# Designing an antibody against biotin carboxyl carrier protein

The target is the biotin carboxyl carrier protein of bacterial acetyl-CoA carboxylase.

Target sequence: GHTVKSPMVGTFYRASNPGAKPFVEIGDTIKEGETICIVEAMKILNEIEADKSGTVTKILVDNGQAVEYGQPLYVIE

Starting antibody Fv, numbered sequentially along each chain: VH: EVQLQESGPSLVKPSQTLSLTCSVTGDSSGYNLMNWIRKFPGNKLEYMGYIDGLGKIYYNPSLKSRISITRDTSKNQYYLQLNSVTTEDTATYYCARTNVDGGIEYWGQGTTLTVSS VL: DVLMTQTPLSLPVSLGDQASISCRSSQSLLDSDGDNYLEWYLQKPGQSPKLLIYKASNRASGVPDRFSGSGSGTDFTLKISRVEAEDLGVYYCFQYNEGSFTFGAGTKLELK

Computed backbone of the complex, before any changes:
């Protein structure tokens, strides 16, 4: 499957705000350009968009976890 | 550790606007959800609304015509305005921050507002 | 509008008793993500509310294991296995499932 990767270094969050429903869950069908997570850097929240359409089969990063440039976040098929 | 402190007047006259400030210390993250909650005499709690780290706002529909929630990220301060108050708005007002995993974990001490002529 | 009905409103106990508090919602709080968006709070006299349980069954940090939350959908229970003096106060359930945020009316846990 295709791996959706972080475009930047930061802290990964699954939802628009704490406690909210995640943008995506395993089994969801997503479209290219759809917001799928947030990466925070230097207190700036960056909405990260899917780079390809597909069905999410894995979530590879925990909410609040640090991520690096190019780090896999999601697997879609 | 995150600490929250509400400030504002303790007494407001009917028809006036209540303005409260929530000052936050010990918080370095822009990923947050700041809630406003009030407790009436008799211990009933009412959820009033939130503002999140993206600036997205929710208002309780029962208050939507009168409430305004804003923030100043440079001061790490959050503001509550409630217009056209009546004696029914007499309550203790809290600002409170939601934990990353959910749950309103950090609460201010509360500030008691009396609405009286 | 999601209504939250808490029972009982007053719960007299002796120290060491088991206590059980019920919360019922007018709509399901179970989300498609498999989580129940239901929390429990305790407010002791003179203090701010304190989070006890989130997502129906998870204890918040520092909460003793004598507190447990259970239930799913519309019916939820908070249990205290052995009540201690520090547990006295008003307990609230709280729902925050999509577009709505509601507290229950509270249950006052007090000594007989």
């Amino acid at each position: 499957g295709h791996t959706v990767k972080s475009p930047m270094v930061g802290t990964f969050y699954r939802a628009s705000n704490p406690g909210a429903k995640p943008f995506v869950e395993i089994g969801d069908t997503i479209k290219e350009g759809e917001t799928i997570c947030i990466v925070e850097a230097m207190k700036i929240l960056n909405e990260i968009e899917a780079d390809k359409s597909g069905t999410v089969t894995k979530i590879l990063v925990d909410n609040g976890q640090a991520v690096e440039y190019g780090q896999p976040l999601y697997v879609i098929e | 550790e995150v600490q929250l402190q509400e400030s504002g007047p303790s007494l407001v006259k009917p028809s006036q606007t209540l303005s409260l400030t929530c000052s936050v210390t010990g918080d370095s993250s822009g990923y947050n959800l700041m809630n406003w909650i009030r407790k009436f005499p008799g211990n009933k709690l009412e959820y009033m609304g939130y503002i999140d780290g993206l600036g997205k706002i929710y208002y309780n529909p029962s208050l939507k015509s009168r409430i305004s929630i804003t923030r100043d990220t440079s001061k790490n301060q959050y503001y509550l305005q409630l217009n056209s108050v009546t004696t029914e708005d007499t309550a203790t007002y809290y600002c409170a921050r939601t934990n990353v995993d959910g749950g309103i974990e950090y609460w201010g001490q509360g500030t008691t507002l009396t609405v009286s002529s | 509008d999601v209504l939250m009905t808490q029972t009982p409103l007053s719960l007299p106990v002796s120290l060491g008793d088991q206590a059980s508090i019920s919360c019922r919602s007018s709509q399901s709080l179970l989300d498609s993500d498999g989580d129940n968006y239901l929390e429990w709070y305790l407010q002791k006299p003179g203090q701010s509310p304190k989070l006890l349980i989130y997502k129906a069954s998870n204890r918040a940090s520092g909460v003793p294991d004598r507190f447990s939350g259970s239930g799913s959908g519309t019916d939820f229970t908070l249990k205290i296995s052995r009540v201690e003096a520090e547990d006295l106060g008003v307990y609230y359930c709280f729902q925050y499932n999509e577009g709505s945020f509601t507290f229950g009316a509270g249950t006052k846990l007090e000594l007989k």

All structures and binding effects here are computed, and would need experiments to confirm them.

## The light-chain edge

Problem: What does light-chain Asp33Ser, in CDR-L1, do to the starting design?

Solution: Predicted affinity increases. Asp33 sits near target Glu25, whereas the serine makes no lasting contact, so relief of repulsion between two acids is a plausible cause. Heavy-chain Tyr31 also picks up target Ile38, although light-chain Asp31 loses its packing and salt bridge with target Lys21. This design becomes the incumbent, the best so far and the basis for further substitutions.

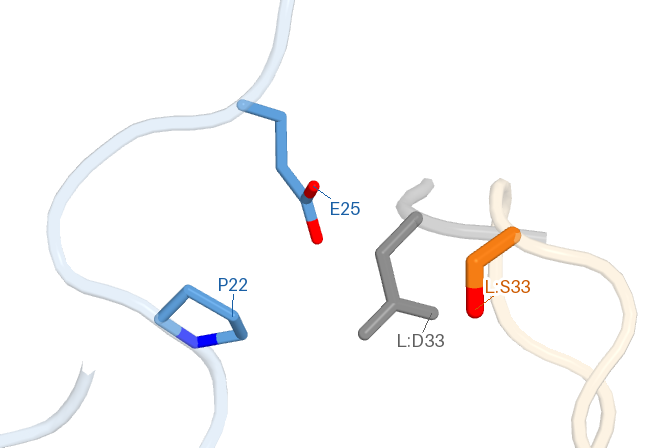
Light-chain Asp33Ser near target Pro22 and Glu25, with the old side chain gray, the new one orange and target residues blue. Here and below, any dashes link polar atoms that lie close in one sampled model; the discussion ignores those that don't recur across predictions.

## CDR-H1 and CDR-H2 across the target's face

Problem: How does the incumbent respond to heavy-chain Tyr31Leu/Asp52Asn?

Solution: Predicted affinity falls sharply, and no reliable complex emerges. Tyr31, in CDR-H1, lies against target Tyr13, Ala15 through Pro18, Ile38 and Leu45, and hydrogen-bonds to the backbone of Ala15 and Asn17. Leucine has neither its broad ring nor its hydroxyl, making it the likelier culprit. However, Asp52 in CDR-H2 also bonds to target Asn17, and this design cannot separate the two changes.

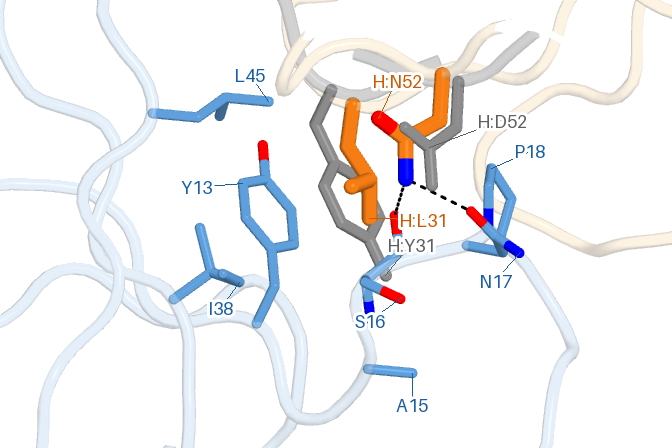
Heavy-chain Tyr31Leu/Asp52Asn with target Tyr13, Ala15 through Pro18, Ile38 and Leu45.

Problem: What follows from heavy-chain Ser28Ile/Ser29Thr, both in CDR-H1?

Solution: The design is predicted to bind much more tightly. The contacts do little to explain it: position 28 still only grazes target Lys43, Thr29 keeps the serine's hydrogen bond to target Glu40, and heavy-chain Tyr31 loses target Ile38. Both new side chains branch at the beta carbon and may steady the loop. The pair joins the incumbent.

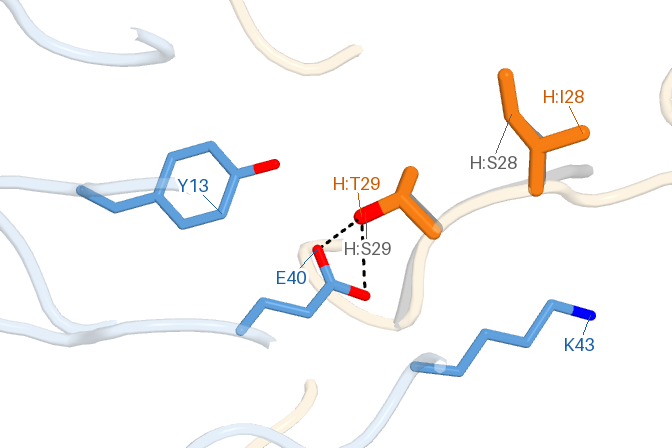
Heavy-chain Ser28Ile/Ser29Thr beside target Tyr13, Glu40 and Lys43.

Problem: What is the effect of heavy-chain Leu33Ser/Tyr50Arg?

Solution: This pair is expected to hurt. Leu33 rests against target Asn17, while the smaller serine only brushes Asn17 and Pro18. Tyr50 lightly touches Asn17, but arginine finds no steady partner. Heavy-chain Asp52 also loses its hydrogen bond and packing there, suggesting that the pair weakens the whole hold on Asn17.

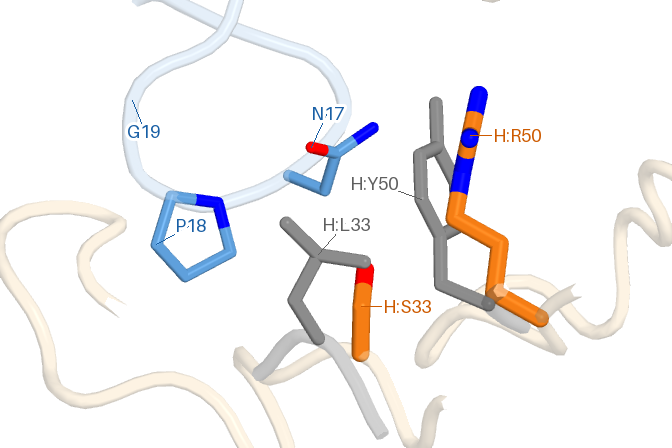
Heavy-chain Leu33Ser/Tyr50Arg around target Asn17, Pro18 and Gly19.

Problem: How does CDR-H1 fare with heavy-chain Asp27Thr/Gly30Ile?

Solution: Predicted affinity decreases. Threonine gives up Asp27's salt bridge and backbone hydrogen bond with target Lys43. Ile30 keeps the backbone bond to target Glu40 and adds packing on Lys43 and Leu45. Nearby, heavy-chain Thr29 trades its Glu40 hydrogen bond for packing, and heavy-chain Leu54 leaves target Ser16 and Ile38. The new contacts apparently fail to repay these losses.

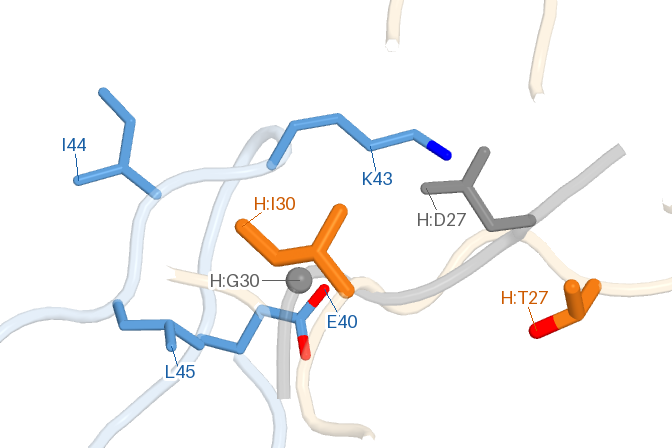
Heavy-chain Asp27Thr/Gly30Ile near target Glu40, Lys43, Ile44 and Leu45.

Problem: What happens with heavy-chain Asn32Gly/Asp52Glu?

Solution: The result is a predicted loss. Glu52 still hydrogen-bonds to target Asn17 but no longer packs against it. Asn32 skims target Asn17 and Pro18, glycine skims only Pro18, and heavy-chain Thr98 loses its packing on that proline. The longer acid may fit less well, or glycine may loosen CDR-H1.

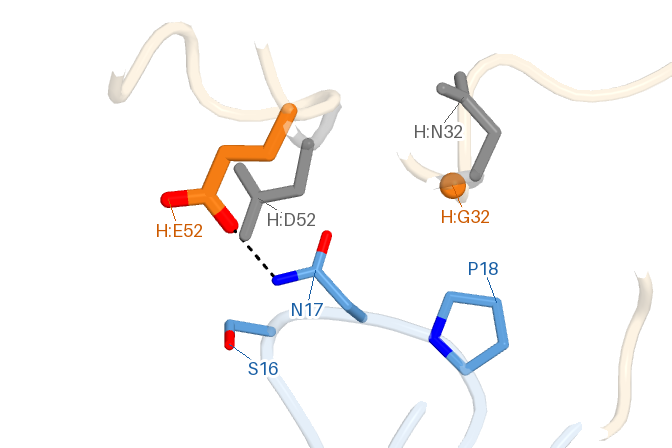
Heavy-chain Asn32Gly/Asp52Glu beside target Ser16, Asn17 and Pro18.

Problem: Where does heavy-chain Ile28Leu/Gly53Met lead?

Solution: Predicted affinity drops steeply, leaving no dependable binding geometry. In the incumbent, Ile28 just reaches target Lys43, and Gly53 in CDR-H2 just reaches target Leu45. Methionine could crowd a spot that glycine leaves open, while leucine removes the beta branch at 28. Either might be responsible.

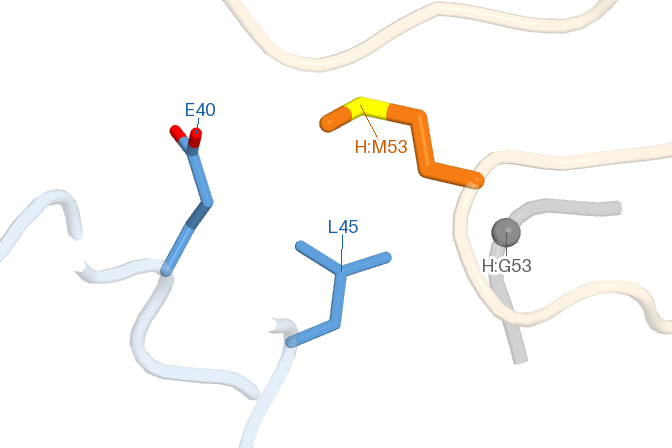
Heavy-chain Gly53Met near target Glu40 and Leu45.

Problem: What does heavy-chain Asn32Ala/Asp52Asn bring?

Solution: Predicted affinity rises. Ala32 only grazes target Pro18, and Asn52 keeps the hydrogen bond to target Asn17, though not the packing. Three heavy-chain neighbors gain contacts: Thr29 bonds to target Tyr13, Tyr50 bonds to Asn17, and Leu33 packs on Pro18. Some packing on target Ser16 and Ile38 is lost.

A small residue at 32 and a neutral amide at 52 may let the loops settle more favorably, and both carry forward. Their success also points to Tyr31Leu as the trouble in the earlier design containing Asp52Asn.

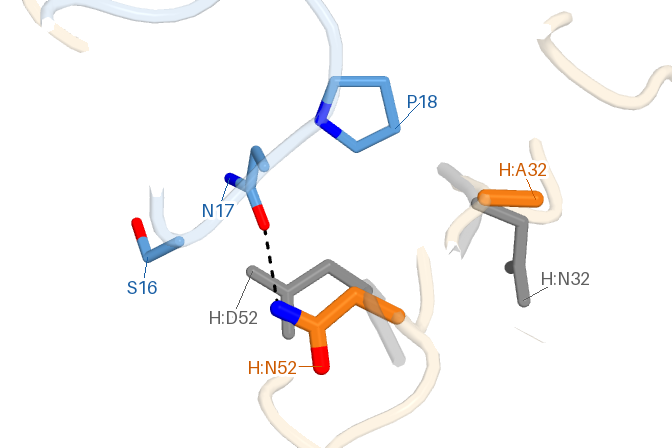
Heavy-chain Asn32Ala/Asp52Asn with target Ser16, Asn17 and Pro18.

Problem: How does the incumbent take heavy-chain Tyr31Ala/Thr98Glu?

Solution: A large predicted loss follows, with no trustworthy model of the complex. Alanine's methyl group cannot span target Tyr13, Ala15, Asn17, Pro18 and Leu45, or replace the tyrosine's hydrogen bonds. Thr98Glu may add to the damage by placing a charge in CDR-H3, close to target Pro18.

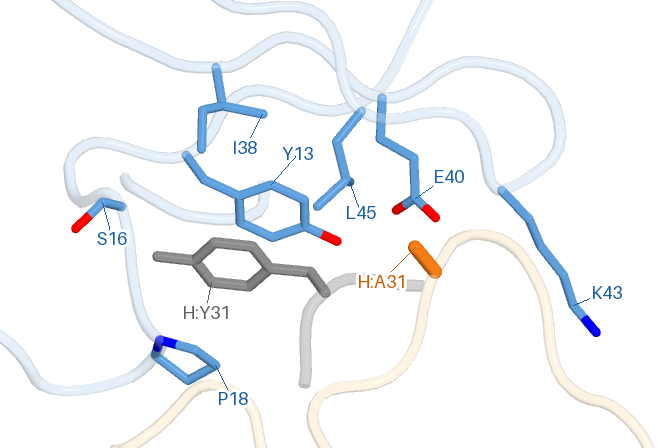
Heavy-chain Tyr31Ala laid onto the incumbent's pose, among target Tyr13, Ser16, Pro18, Ile38 and Leu45.

## Around the target loop from Asn17 to Lys21

Problem: What comes of combining heavy-chain Gly53Asn with light-chain Tyr37Phe?

Solution: The combination is predicted to bind more weakly. Phenylalanine lacks the hydroxyl with which Tyr37 bonds to the backbone of target Lys21, and only skims Gly19 through Lys21. Light-chain Ser32 loses its Lys21 bond too. Asn53 gains packing on target Leu45, yet could also strain CDR-H2, so the cause remains open.

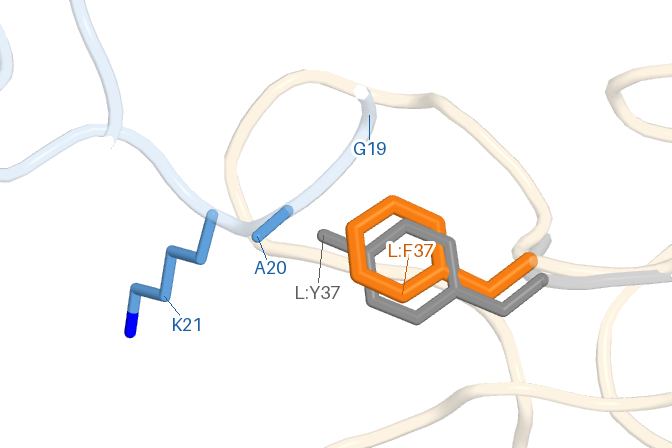
Light-chain Tyr37Phe beside target Gly19, Ala20 and Lys21.

Problem: What does heavy-chain Leu33Ile do alone?

Solution: Predicted affinity is essentially unchanged. Isoleucine covers target Asn17 and Pro18 as leucine does, suggesting that either hydrophobic shape serves. Light-chain Lys55 gains packing on target Gly19, while light-chain Ser32 loses its bond to target Lys21. The incumbent keeps leucine.

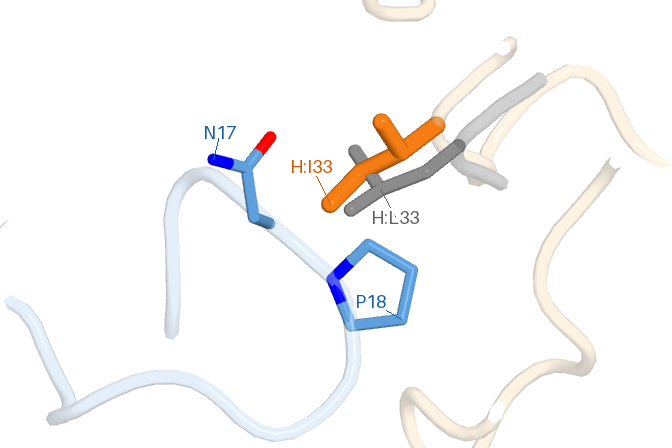
Heavy-chain Leu33Ile against target Asn17 and Pro18.

Problem: And heavy-chain Tyr31Gln alone?

Solution: This is expected to hurt badly, and no credible bound arrangement is found. Here the effect belongs to position 31. Glutamine can form hydrogen bonds, but offers no rigid aromatic surface to the patch between target Tyr13, Pro18 and Leu45. Together with the leucine and alanine designs, this suggests that the site needs tyrosine's combination of ring and hydroxyl.

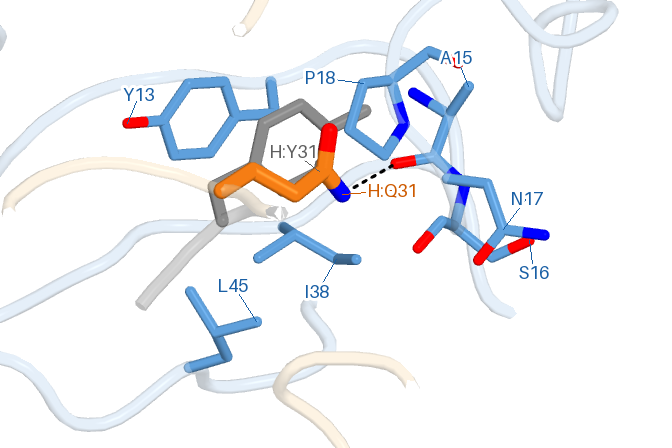
Heavy-chain Tyr31Gln amid target Tyr13, Ala15 through Pro18, Ile38 and Leu45.

Problem: What changes with heavy-chain Leu33Ile/Met34Phe?

Solution: There is no clear predicted gain or loss. Ile33 again lies against target Asn17 and Pro18, and neither methionine nor phenylalanine at 34 holds a target contact. Heavy-chain Leu54 regains target Ile38, while light-chain Ser32 lets go of target Lys21. The incumbent stays.

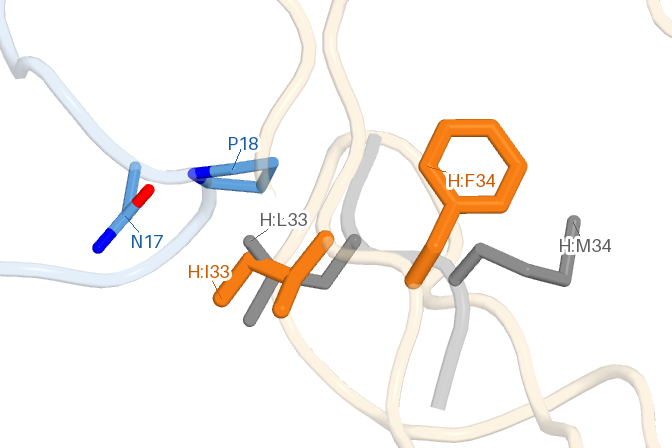
Heavy-chain Leu33Ile/Met34Phe with target Asn17 and Pro18.

Problem: What about light-chain Asp35Glu/Gly99Lys, in CDR-L1 and CDR-L3?

Solution: Predicted affinity holds about level, so neither is kept. These positions have no lasting target contact before or after, which probably explains why the added length and charge matter little. As with heavy-chain Leu33Ile, light-chain Lys55 meets target Gly19 and light-chain Ser32 loses its bond to target Lys21.

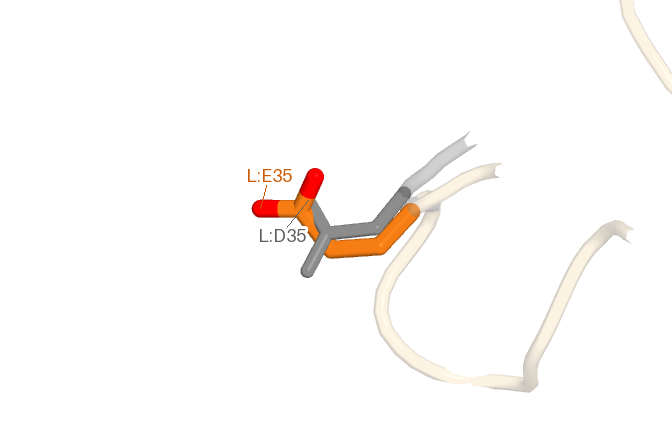
Light-chain Asp35Glu, with no target residue close enough to draw.

## The surface around target Leu45

Problem: How does heavy-chain Leu33Ile/Gly53Val compare with the incumbent?

Solution: Predicted affinity falls. Leu33Ile is neutral alone and keeps its contacts here, which implicates valine. Val53 packs on target Leu45, but heavy-chain Leu54 loses Leu45 and Glu47, and heavy-chain Tyr50 loses its bond to target Asn17. A side chain at 53 seems to displace its neighbors, at a cost that new CDR-H3 hydrogen bonds to target Asn63 do not offset.

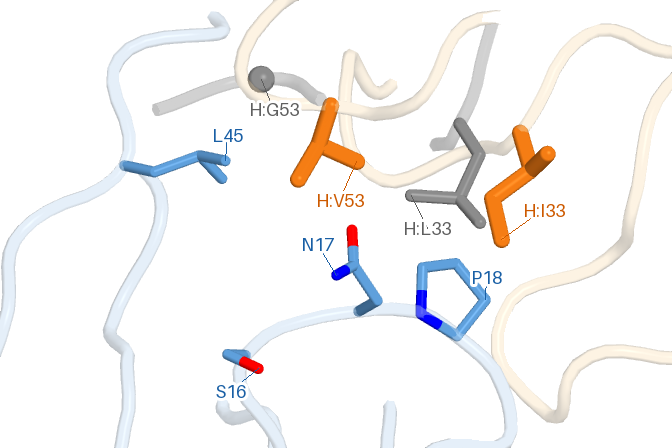
Heavy-chain Leu33Ile/Gly53Val with target Ser16, Asn17, Pro18 and Leu45.

Problem: What results from heavy-chain Leu54Tyr/Val100Ile?

Solution: The design is predicted to bind about as tightly as the incumbent, which remains in place. Leu54 covers target Leu45 and Glu47, while tyrosine covers Ile38 and Leu45. Ile100 packs on target Tyr13, which valine only grazes, and heavy-chain Asp101 bonds to target Asn63. Light-chain Tyr37, however, loses its bond to target Lys21, so the changes may cancel.

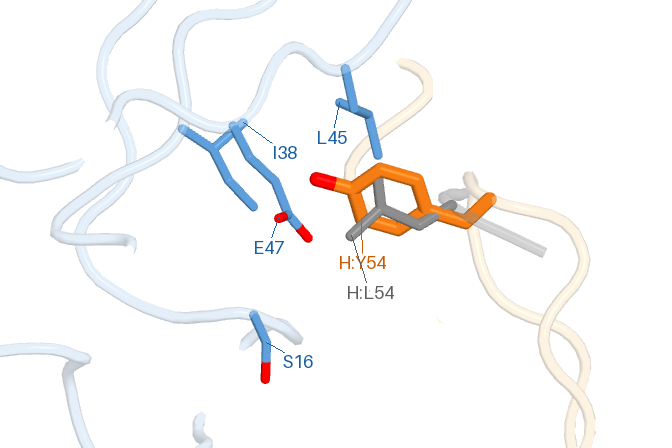
Heavy-chain Leu54Tyr near target Ser16, Ile38, Leu45 and Glu47.

Problem: What happens when heavy-chain Gly30Arg accompanies light-chain Ser32Tyr?

Solution: Predicted affinity hardly moves, and the pair is set aside. Arg30 retains the backbone bond to target Glu40 and packs on target Lys43, but brings two positive charges together, and heavy-chain Asp27 loses its salt bridge to that lysine. Tyr32 swaps the serine's hydrogen bond to target Lys21 for packing. Extra surface contact may be balancing poorer polar interactions.

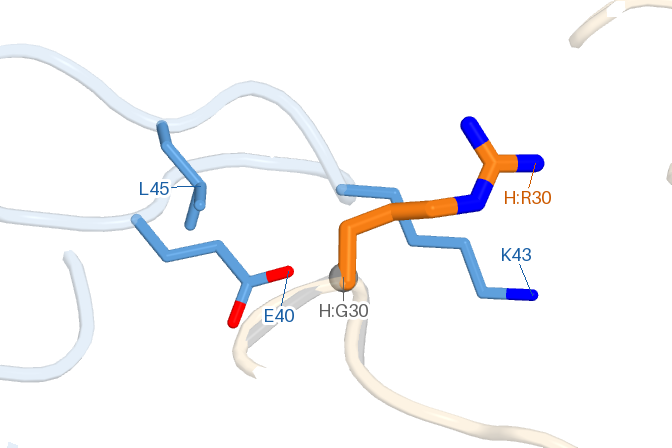
Heavy-chain Gly30Arg beside target Glu40, Lys43 and Leu45.

Problem: What is the effect of heavy-chain Leu54Val/Gly102Met?

Solution: The design is predicted to bind far more weakly, and no convincing complex forms. Valine may be too short to reach target Leu45 and Glu47 as leucine does. Gly102, in CDR-H3, lies just beside target Pro18 and Gly19, where methionine may not fit. The two effects cannot be told apart.

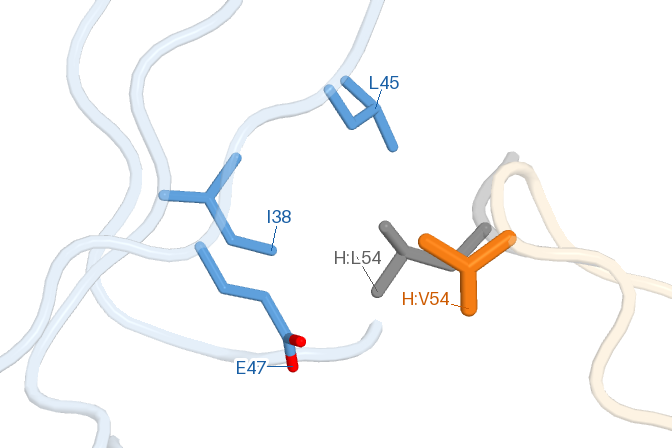
Heavy-chain Leu54Val laid onto the incumbent's pose, near target Ile38, Leu45 and Glu47.

## What the target wants from a binder

The best design combines light-chain Asp33Ser with heavy-chain Ser28Ile/Ser29Thr/Asn32Ala/Asp52Asn. It has a confidently modelled interface and is predicted to bind much more tightly than the starting antibody.

Final sequence: VH: EVQLQESGPSLVKPSQTLSLTCSVTGDITGYALMNWIRKFPGNKLEYMGYINGLGKIYYNPSLKSRISITRDTSKNQYYLQLNSVTTEDTATYYCARTNVDGGIEYWGQGTTLTVSS VL: DVLMTQTPLSLPVSLGDQASISCRSSQSLLDSSGDNYLEWYLQKPGQSPKLLIYKASNRASGVPDRFSGSGSGTDFTLKISRVEAEDLGVYYCFQYNEGSFTFGAGTKLELK

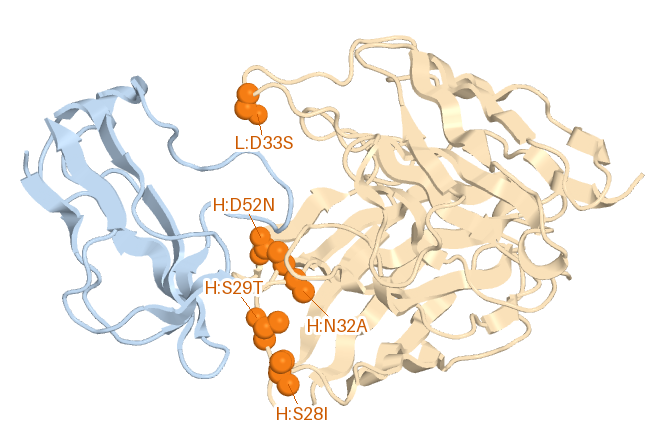
The whole final complex, with the target pale blue, the binder pale orange and side chains that differ from the start as orange spheres.

Above all, the predictions favor heavy-chain Tyr31, packed among target Tyr13, Pro18 and Leu45 and hydrogen-bonded to the backbone of Ala15 and Asn17. Around Asn17 and Pro18, they favor heavy-chain leucine or isoleucine at 33, hydrogen bonds from Tyr50 and Asn52, and Ala32 as the partner of Asn52.

Along target Glu40 and Lys43, the favored heavy-chain arrangement is an acid at 27, the beta-branched pair Ile28 and Thr29, and a backbone hydrogen bond from position 30. Target Leu45 appears to suit glycine at heavy-chain 53, followed by a sizeable hydrophobic residue such as leucine or tyrosine. Light-chain Tyr37 and Ser32 bond to target Lys21, although each bond can be lost in a design with little predicted change.

The predictions argue against replacing heavy-chain Tyr31, adding a side chain at heavy-chain 53, or leaving an acid at light-chain 33 beside target Glu25. With less certainty, because the evidence comes from pairs, they also discourage shrinking heavy-chain 33 or 54, enlarging heavy-chain 102, and trading established polar contacts for extra packing.